# Designing an antibody Fv against a bacterial HPr domain-containing protein

Target, an HPr domain-containing protein: MTRPSTENDYAERMVEIRHEEGLHMRPAMQFVDCANNFESQISVQKDTQIVDAKSIMQVTMLAATRGTILKCTARGRDAREAVETLAKILEEGIPPDKGQEKSKEKGPKPP

Starting Fv (heavy chain H: and light chain L:, each numbered sequentially; target residues have no prefix): VH: EVQLVESGGGLVQPGGSLRLSCAASGFTFSDANMNWVRQAPGKGLEWVSYILAQEGYTYYADSVKGRFTISRDNAKNSLYLQMNSLRAEDTAVYYCARLDIDISGGYISLQFKYWGQGTLVTVSS VL: DIVMTQSPLSLPVTPGEPASISCRSSQSLLFSNGNSVLDWYLQKPGQSPQLLIYLVSNRASGVPDRFSGSGSGTDFTLKISRVEAEDVGVYYCMQWYSFFTFGQGTRLEIK

Predicted starting complex, target first:
Amino acid sequence: MTRPSTENDYAERMVEIRHEEGLHMRPAMQFVDCANNFESQISVQKDTQIVDAKSIMQVTMLAATRGTILKCTARGRDAREAVETLAKILEEGIPPDKGQEKSKEKGPKPP
Amino acid sequence: EVQLVESGGGLVQPGGSLRLSCAASGFTFSDANMNWVRQAPGKGLEWVSYILAQEGYTYYADSVKGRFTISRDNAKNSLYLQMNSLRAEDTAVYYCARLDIDISGGYISLQFKYWGQGTLVTVSS
Amino acid sequence: DIVMTQSPLSLPVTPGEPASISCRSSQSLLFSNGNSVLDWYLQKPGQSPQLLIYLVSNRASGVPDRFSGSGSGTDFTLKISRVEAEDVGVYYCMQWYSFFTFGQGTRLEIK
Repeated sequence: MTRPSTENDYAERMVEIRHEEGLHMRPAMQFVDCANNFESQISVQKDTQIVDAKSIMQVTMLAATRGTILKCTARGRDAREAVETLAKILEEGIPPDKGQEKSKEKGPKPP
Repeated sequence: EVQLVESGGGLVQPGGSLRLSCAASGFTFSDANMNWVRQAPGKGLEWVSYILAQEGYTYYADSVKGRFTISRDNAKNSLYLQMNSLRAEDTAVYYCARLDIDISGGYISLQFKYWGQGTLVTVSS
Repeated sequence: DIVMTQSPLSLPVTPGEPASISCRSSQSLLFSNGNSVLDWYLQKPGQSPQLLIYLVSNRASGVPDRFSGSGSGTDFTLKISRVEAEDVGVYYCMQWYSFFTFGQGTRLEIK
């Protein structure tokens, strides 16, 4: 049965990045891969910059490092689960079972 | 005024290596996200790689991953592209480009506002 | 990978006449805020590319109002209401949802 729900259709959470590498390289790819497994539209905000969590280009350009406070916002049927799952990735770097996909290395580190 | 000047292009055999440089001036180089974009003769634009400001995290197009290395020297205001295992399809004019982040209503807009003149790399026997 | 397909690839136009260039992406470029991350660049003969339109419909600084962009999601159009001689060059659409991909280019020529 389909039900209208405004509360289940929206979620947000403030989160501090605690992963040592921040939201770059492999952690950024893991985050984006996870975000793409949710149906909800998902945004991440750093200061005045808002990006689409499903876009690797936008996420990497956020340039968020360890200690950065981010606001995760989601809209859709799985919004609450999406926000909680993604927040755990940012805080702990441990991908949850749902929404997790293995990321692949995408290039060499800078010299 | 912002200036980007590429150099280091030339003729090289397949399997060879070449290092491109881009000298930057007119802005705080360490604050800029820098890119290489190439254009094969008579063809369209193809993004190659970018390197973020500050810590310099790097990202590559699949076509060059594992063969090309982007780097920067902020003390010298210089961007580099080390190209190894070159192939005929790497023949192109290589542009140095600054990627700006503009903000509209809180949402970002990624814009290639400044480009160099390009340097030609020819990979041929 | 997102593929960007332009048509036509060659566009001869009589001065004073309108021109229209189509760009199609292999997947949606839609952001959660309703914007599509699609830009247009112009490369005039002998010059480096220059930004023309950003986020589908916004003219970059100094771009005449005879240029307009429209579209959403996967289908986009650049229009020139009255082509002038200075509009000669190659027009590229570019997506930045996932890395950067340019279309093949549309060469606009005076007939």

All structures and binding changes here are computed predictions, and none has been checked by measurement.

## CDR-L1 and the target's strands

The H:F112L + L:S32I variant's predicted grip on the target is far tighter than before. L:S32 hydrogen-bonds to S43, whereas isoleucine gives up that bond to lie against both S43 and D52. H:I108 also picks up M61. H:112 makes no lasting target contact as either residue, so the added nonpolar surface at L:32 is a tempting explanation, but the mutations aren't separated. Both enter the parent sequence.

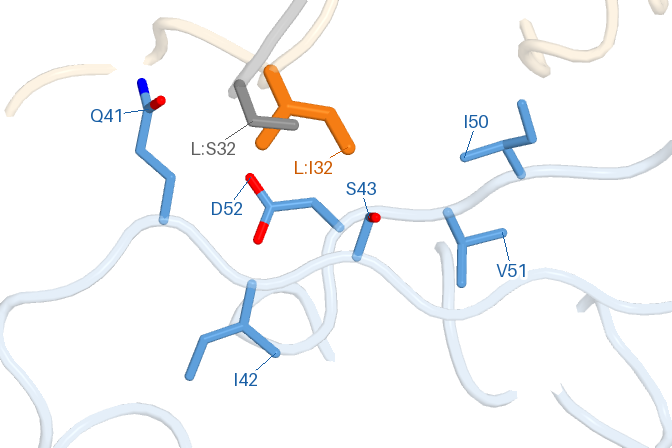
L:S32I near S43, V51 and D52, with the old side chain gray, the new one orange and the target blue. Only one of the repeated predictions is pictured each time, with dashes for its possible hydrogen bonds; the text goes by what most predictions agree on, which may be fewer bonds.

## CDR-H2, CDR-H3 and CDR-L3 around the methionines

On this prediction, H:Y57S + L:F99P would make binding weaker. Serine keeps the tyrosine's contact with M25 but loses target H24. Proline only grazes I56 and M57, a hydrophobic pair that the phenylalanine covers, and H:I108 leaves M61. Either lost ring could be responsible, and neither mutation is kept.

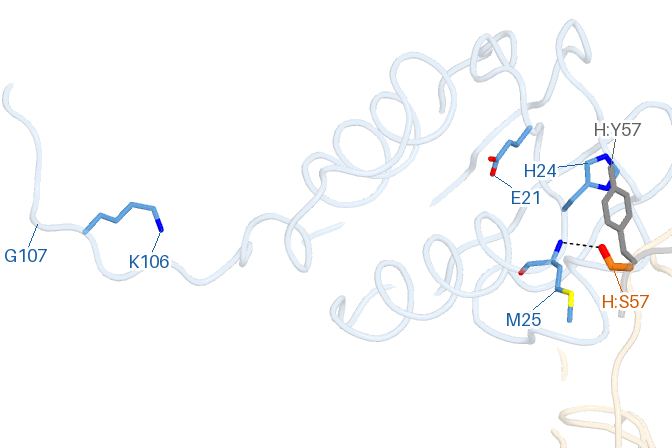
H:Y57S beside target E21, H24 and M25.

So, H:Y59W + H:I101F versus the parent sequence: the variant is predicted to bind far more weakly. In the parent, H:Y59 hydrogen-bonds to the M25 backbone and rests against M25 and T60, while H:I101 touches M61. The variant can't be placed reliably on the target, so there are no new contacts to interpret.

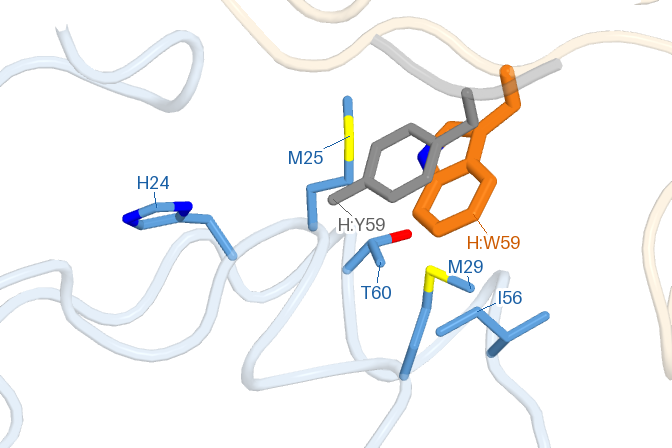
H:Y59W with M25, M29, I56 and T60.

The modelled grip of H:I101F + L:F99P is also far looser. These mutations alter the contacts with M61 and with I56 and M57, and again no dependable binding arrangement emerges. Each has only appeared with a partner, so I can't assign the blame.

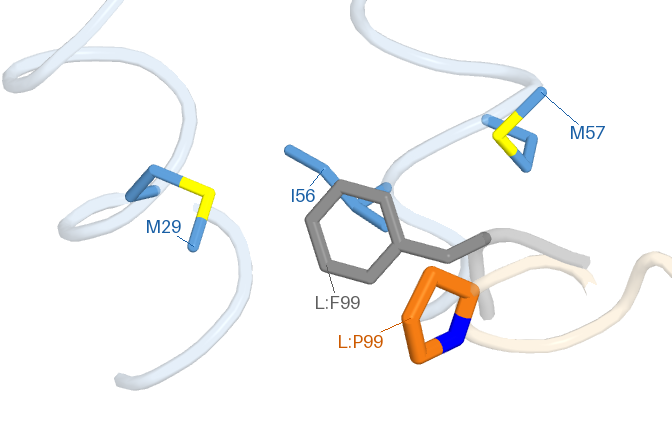
L:F99P near M29, I56 and M57, with the variant superimposed on the earlier design's pose.

H:I101Y + H:I103V should leave binding about the same, by this prediction. The tyrosine trades isoleucine's M61 contact for a hydrogen bond to Q49, the shorter valine hardly reaches Q49, and H:I108 loses Q58. Gains and losses may cancel. H:101 apparently has room for a ring, so bulk alone is a poor explanation for the H:I101F variants. The parent sequence stands.

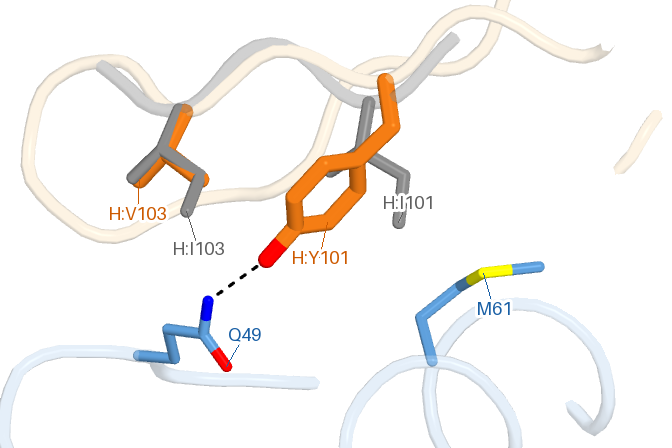
H:I101Y + H:I103V alongside Q49 and M61.

## CDR-L1 at D52 and Q58

Compare L:F31S with the parent sequence, and the variant is expected to bind far more tightly. Phenylalanine sits against V51, D52 and Q58, but its ring has no hydrogen-bonding group to offer the carboxylate or the amide. Serine bonds to both D52 and Q58. Meanwhile L:I32 gains V51 and L:W96 gains M57.

This single mutation suggests that a small polar residue both satisfies the polar patch and lets its neighbors settle closer. It joins the parent sequence.

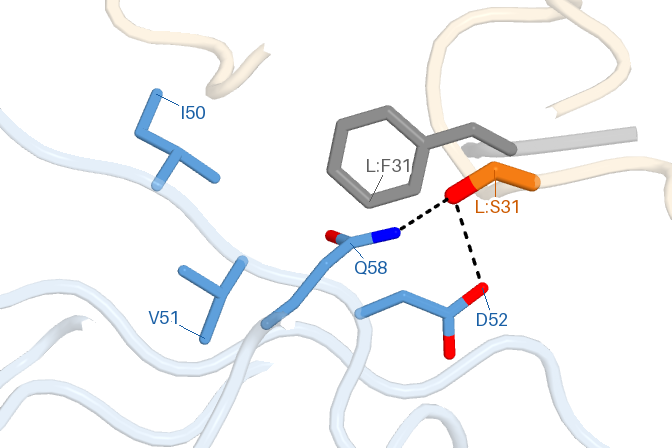
L:F31S next to V51, D52 and Q58.

## CDR-H2 and its neighboring loops

The computed grip of H:G56A + H:I103V is no tighter or looser than before. H:56 has no persistent target contact as glycine or alanine. Valine again retreats from Q49, while H:Q54 gains a hydrogen bond to the A63 backbone. These look like minor adjustments, and the pair is not carried forward.

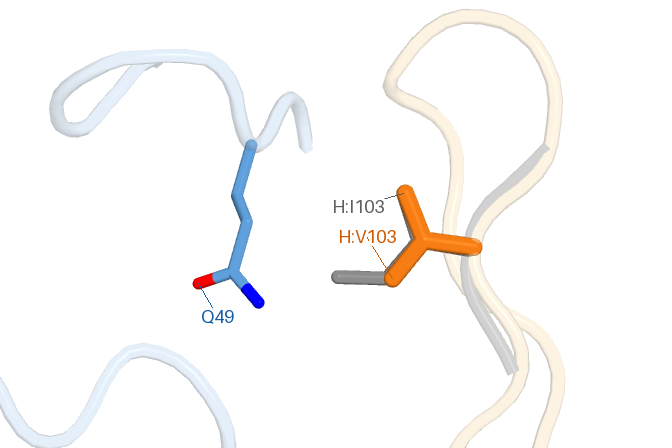
H:I103V beside Q49.

The prediction for H:Q54T + L:Y97L is weaker binding. Threonine preserves the A63 contact. L:Y97, however, now hydrogen-bonds to D52 and lies along D52, K54 and S55, and leucine retains only the S55 contact and backbone hydrogen bond. H:Y57 also loses M25, and L:W96 loses M57. I suspect the missing ring and hydroxyl, though the pair doesn't isolate them.

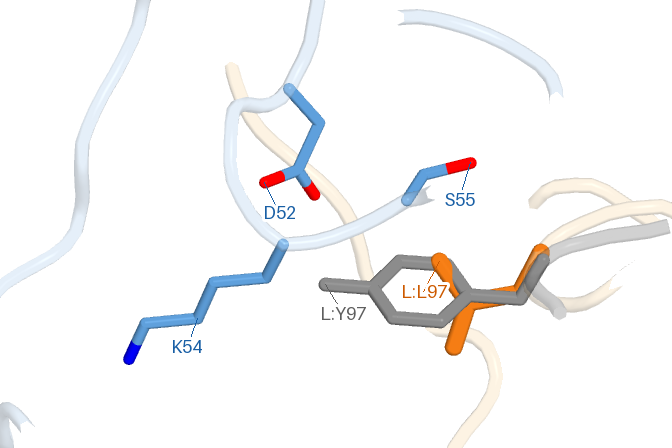
L:Y97L with D52, K54 and S55.

H:Y57S alone versus the parent sequence: they bind about the same in the model. Serine still touches M25 but not target H24, and H:Q54 loses A63. The ring seems dispensable, which points toward L:F99P in the earlier pairing, although the parent has changed since then. H:Y57 stays.

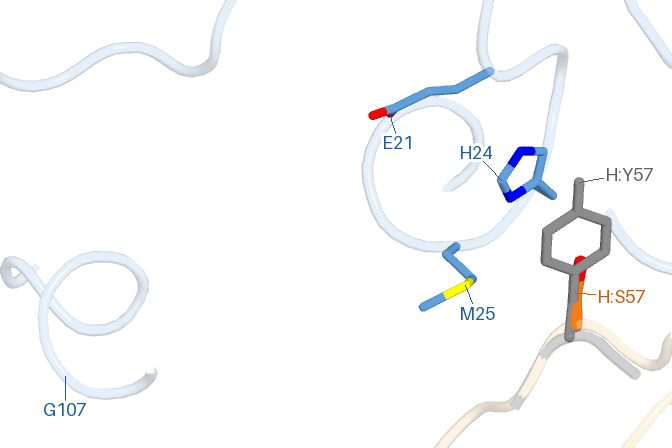
H:Y57S near target E21, H24 and M25.

The H:G56A + H:Y59W variant's hold is predicted to be looser. Alanine just brushes target H24. Tryptophan keeps M25 and T60 and extends to M29 and I56, but lacks the tyrosine's hydrogen bond to the M25 backbone. L:I32 loses V51 and L:W96 loses M57. The extra hydrophobic contact may not repay the lost bond and the disturbed light chain.

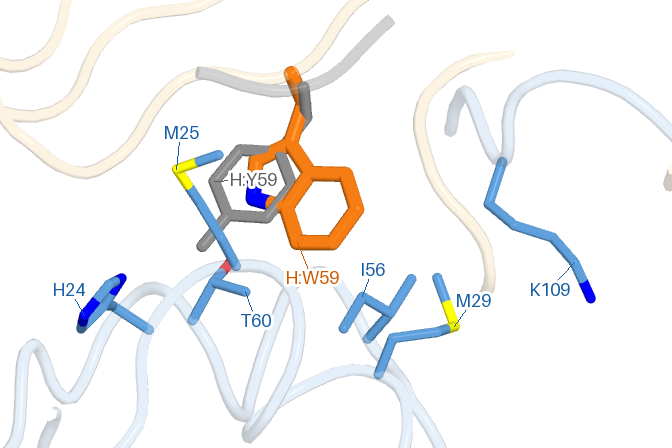
H:Y59W among M25, M29, I56 and T60.

## The helical face from I56 to M61

By this calculation, H:I108F + L:F99I would make binding far weaker. Phenylalanine at H:108 keeps V51 and M61 and adds Q58, while isoleucine at L:99 loses I56 and scarcely meets M57. The Fv shifts, pulling H:Y59 off M25 and T60 and breaking its hydrogen bond. Both swaps are hydrophobic, so shape probably matters here as much as greasiness.

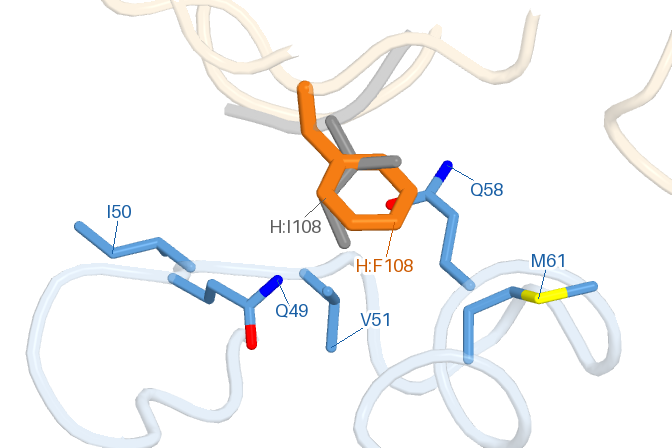
H:I108F against V51, Q58 and M61.

Set H:Y59R + L:F99V against the parent sequence, and predicted binding is again far weaker. Arginine touches I56 in place of M25 and T60, putting a charge by a nonpolar side chain and forfeiting the backbone hydrogen bond. Valine makes only glancing contact with I56 and M57. The Fv moves, H:Y50 loses its bond to T60, and L:W96 leaves M57. Both mutations could plausibly contribute.

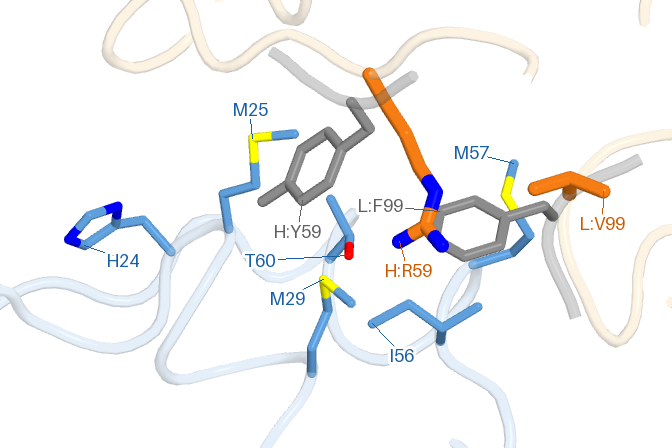
H:Y59R + L:F99V around M25, I56, M57 and T60.

## The target's loops

The modelled grip of H:T58W + L:Y97S is far looser. H:T58 only skims M25 and P108, whereas tryptophan reaches K109 and P110 in the target's tail. Serine at L:97 keeps just the backbone bond to S55, abandoning D52 and K54.

CDR-H2 finds new contacts with L23, H24 and T65 on the target, but H:Y57 loses M25, H:Y59 loses its hydrogen bond, and L:I32 loses V51. The peripheral gains don't appear to replace those established interactions.

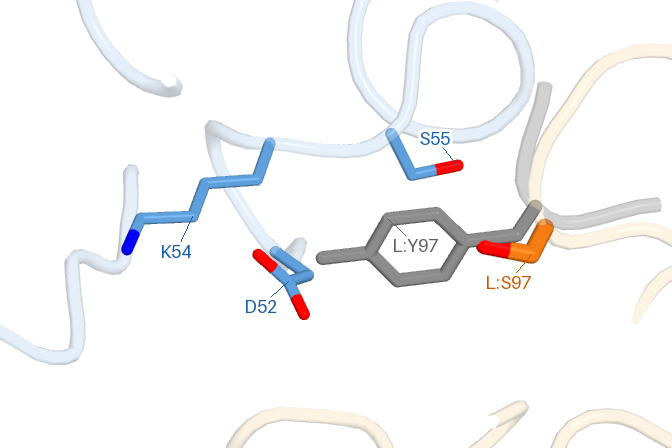
L:Y97S facing D52, K54 and S55.

On this prediction, H:Q54V + H:L99V would make binding no different. The valines retain the contacts with A63 and M61, respectively, so a smaller aliphatic side chain seems sufficient at each spot. The parent sequence is unchanged.

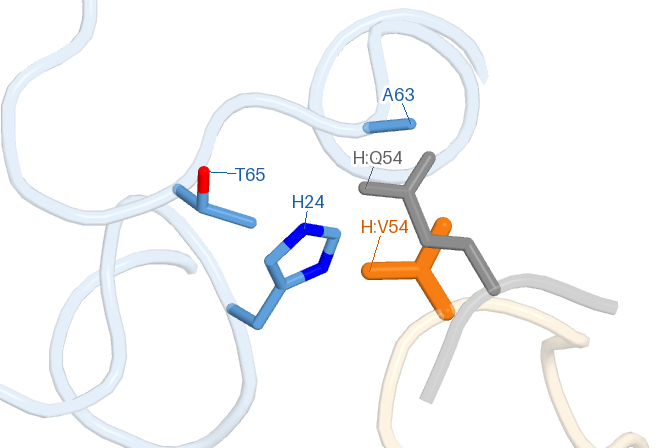
H:Q54V near target H24, A63 and T65.

H:Y59T versus the parent sequence: the variant is expected to bind more weakly. Threonine has a hydroxyl too, but holds neither the M25 backbone bond nor the M25 and T60 contacts. H:Y50 also loses M61, and L:W96 loses M57. With no second mutation involved, this is good evidence for H:Y59, whose ring presumably carries the hydroxyl far enough to reach its partner.

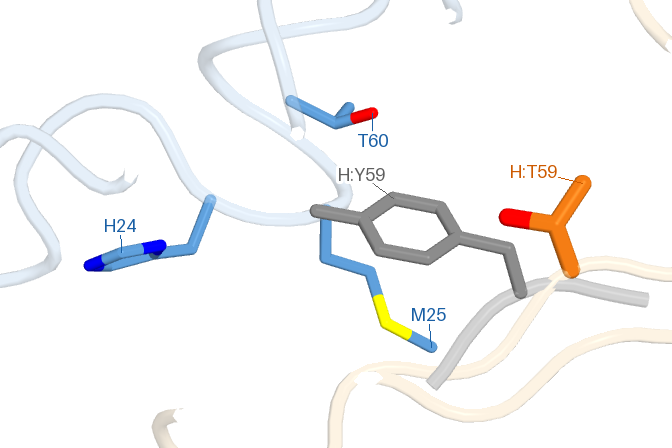
H:Y59T with target H24, M25 and T60.

With H:G56A alone, the predicted grip is about what it was. The added methyl makes no lasting target contact, and although H:Y57 gains a hydrogen bond to target H24, no benefit follows, so the mutation isn't kept. Its neutrality suggests that H:Y59W drove the loss when the two were combined.

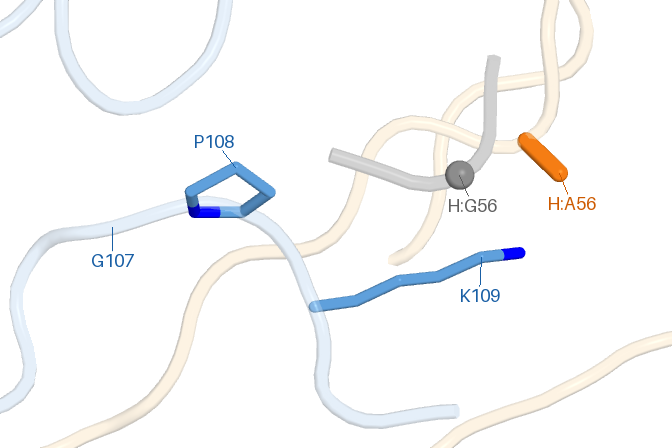
H:G56A near G107, P108 and K109.

## What the target wants from a binder

The best design carries H:F112L + L:F31S + L:S32I. It is predicted to bind far more tightly than the starting Fv, with a confidently modelled interface.

Final sequence: VH: EVQLVESGGGLVQPGGSLRLSCAASGFTFSDANMNWVRQAPGKGLEWVSYILAQEGYTYYADSVKGRFTISRDNAKNSLYLQMNSLRAEDTAVYYCARLDIDISGGYISLQLKYWGQGTLVTVSS VL: DIVMTQSPLSLPVTPGEPASISCRSSQSLLSINGNSVLDWYLQKPGQSPQLLIYLVSNRASGVPDRFSGSGSGTDFTLKISRVEAEDVGVYYCMQWYSFFTFGQGTRLEIK

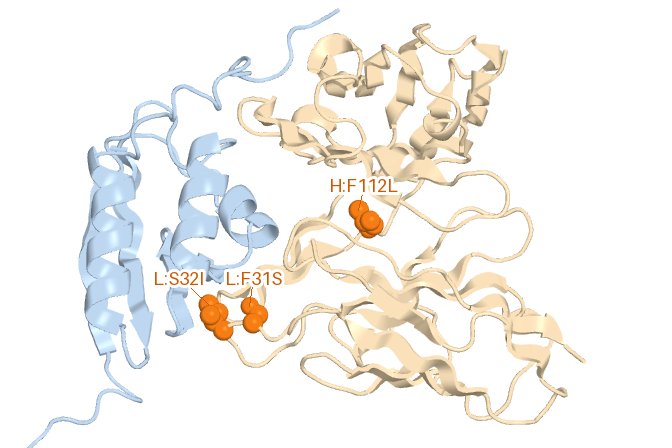
The final complex, with the target pale blue, the binder pale orange and the side chains that differ from the start as orange spheres.

The predictions favor hydrophobic cover over I56, M57 and M61. H:Y50, H:L110, L:W96, L:F99 and L:F100 surround M57, while H:Y50, H:L52, H:L99, H:I101, H:I108 and H:L110 meet M61. CDR-H3 also pairs with the target's strand through a backbone hydrogen bond from H:G106 to I50.

Beside that patch, they favor well-placed hydroxyls: a small serine at L:31 for D52 and Q58, and tyrosines at L:97 for D52, H:59 for the M25 backbone and H:50 for T60. Isoleucine at L:32 fits over S43, V51 and D52, though its benefit was never separated from H:F112L.

The models argue against phenylalanine at L:31 and against replacing H:Y59. Every variant that replaced L:Y97 or L:F99, or put phenylalanine at H:101 or H:108, also fared worse, but always with a second mutation. H:54, H:56, H:57, H:99 and H:103 appear to tolerate modest substitutions, with no predicted gain.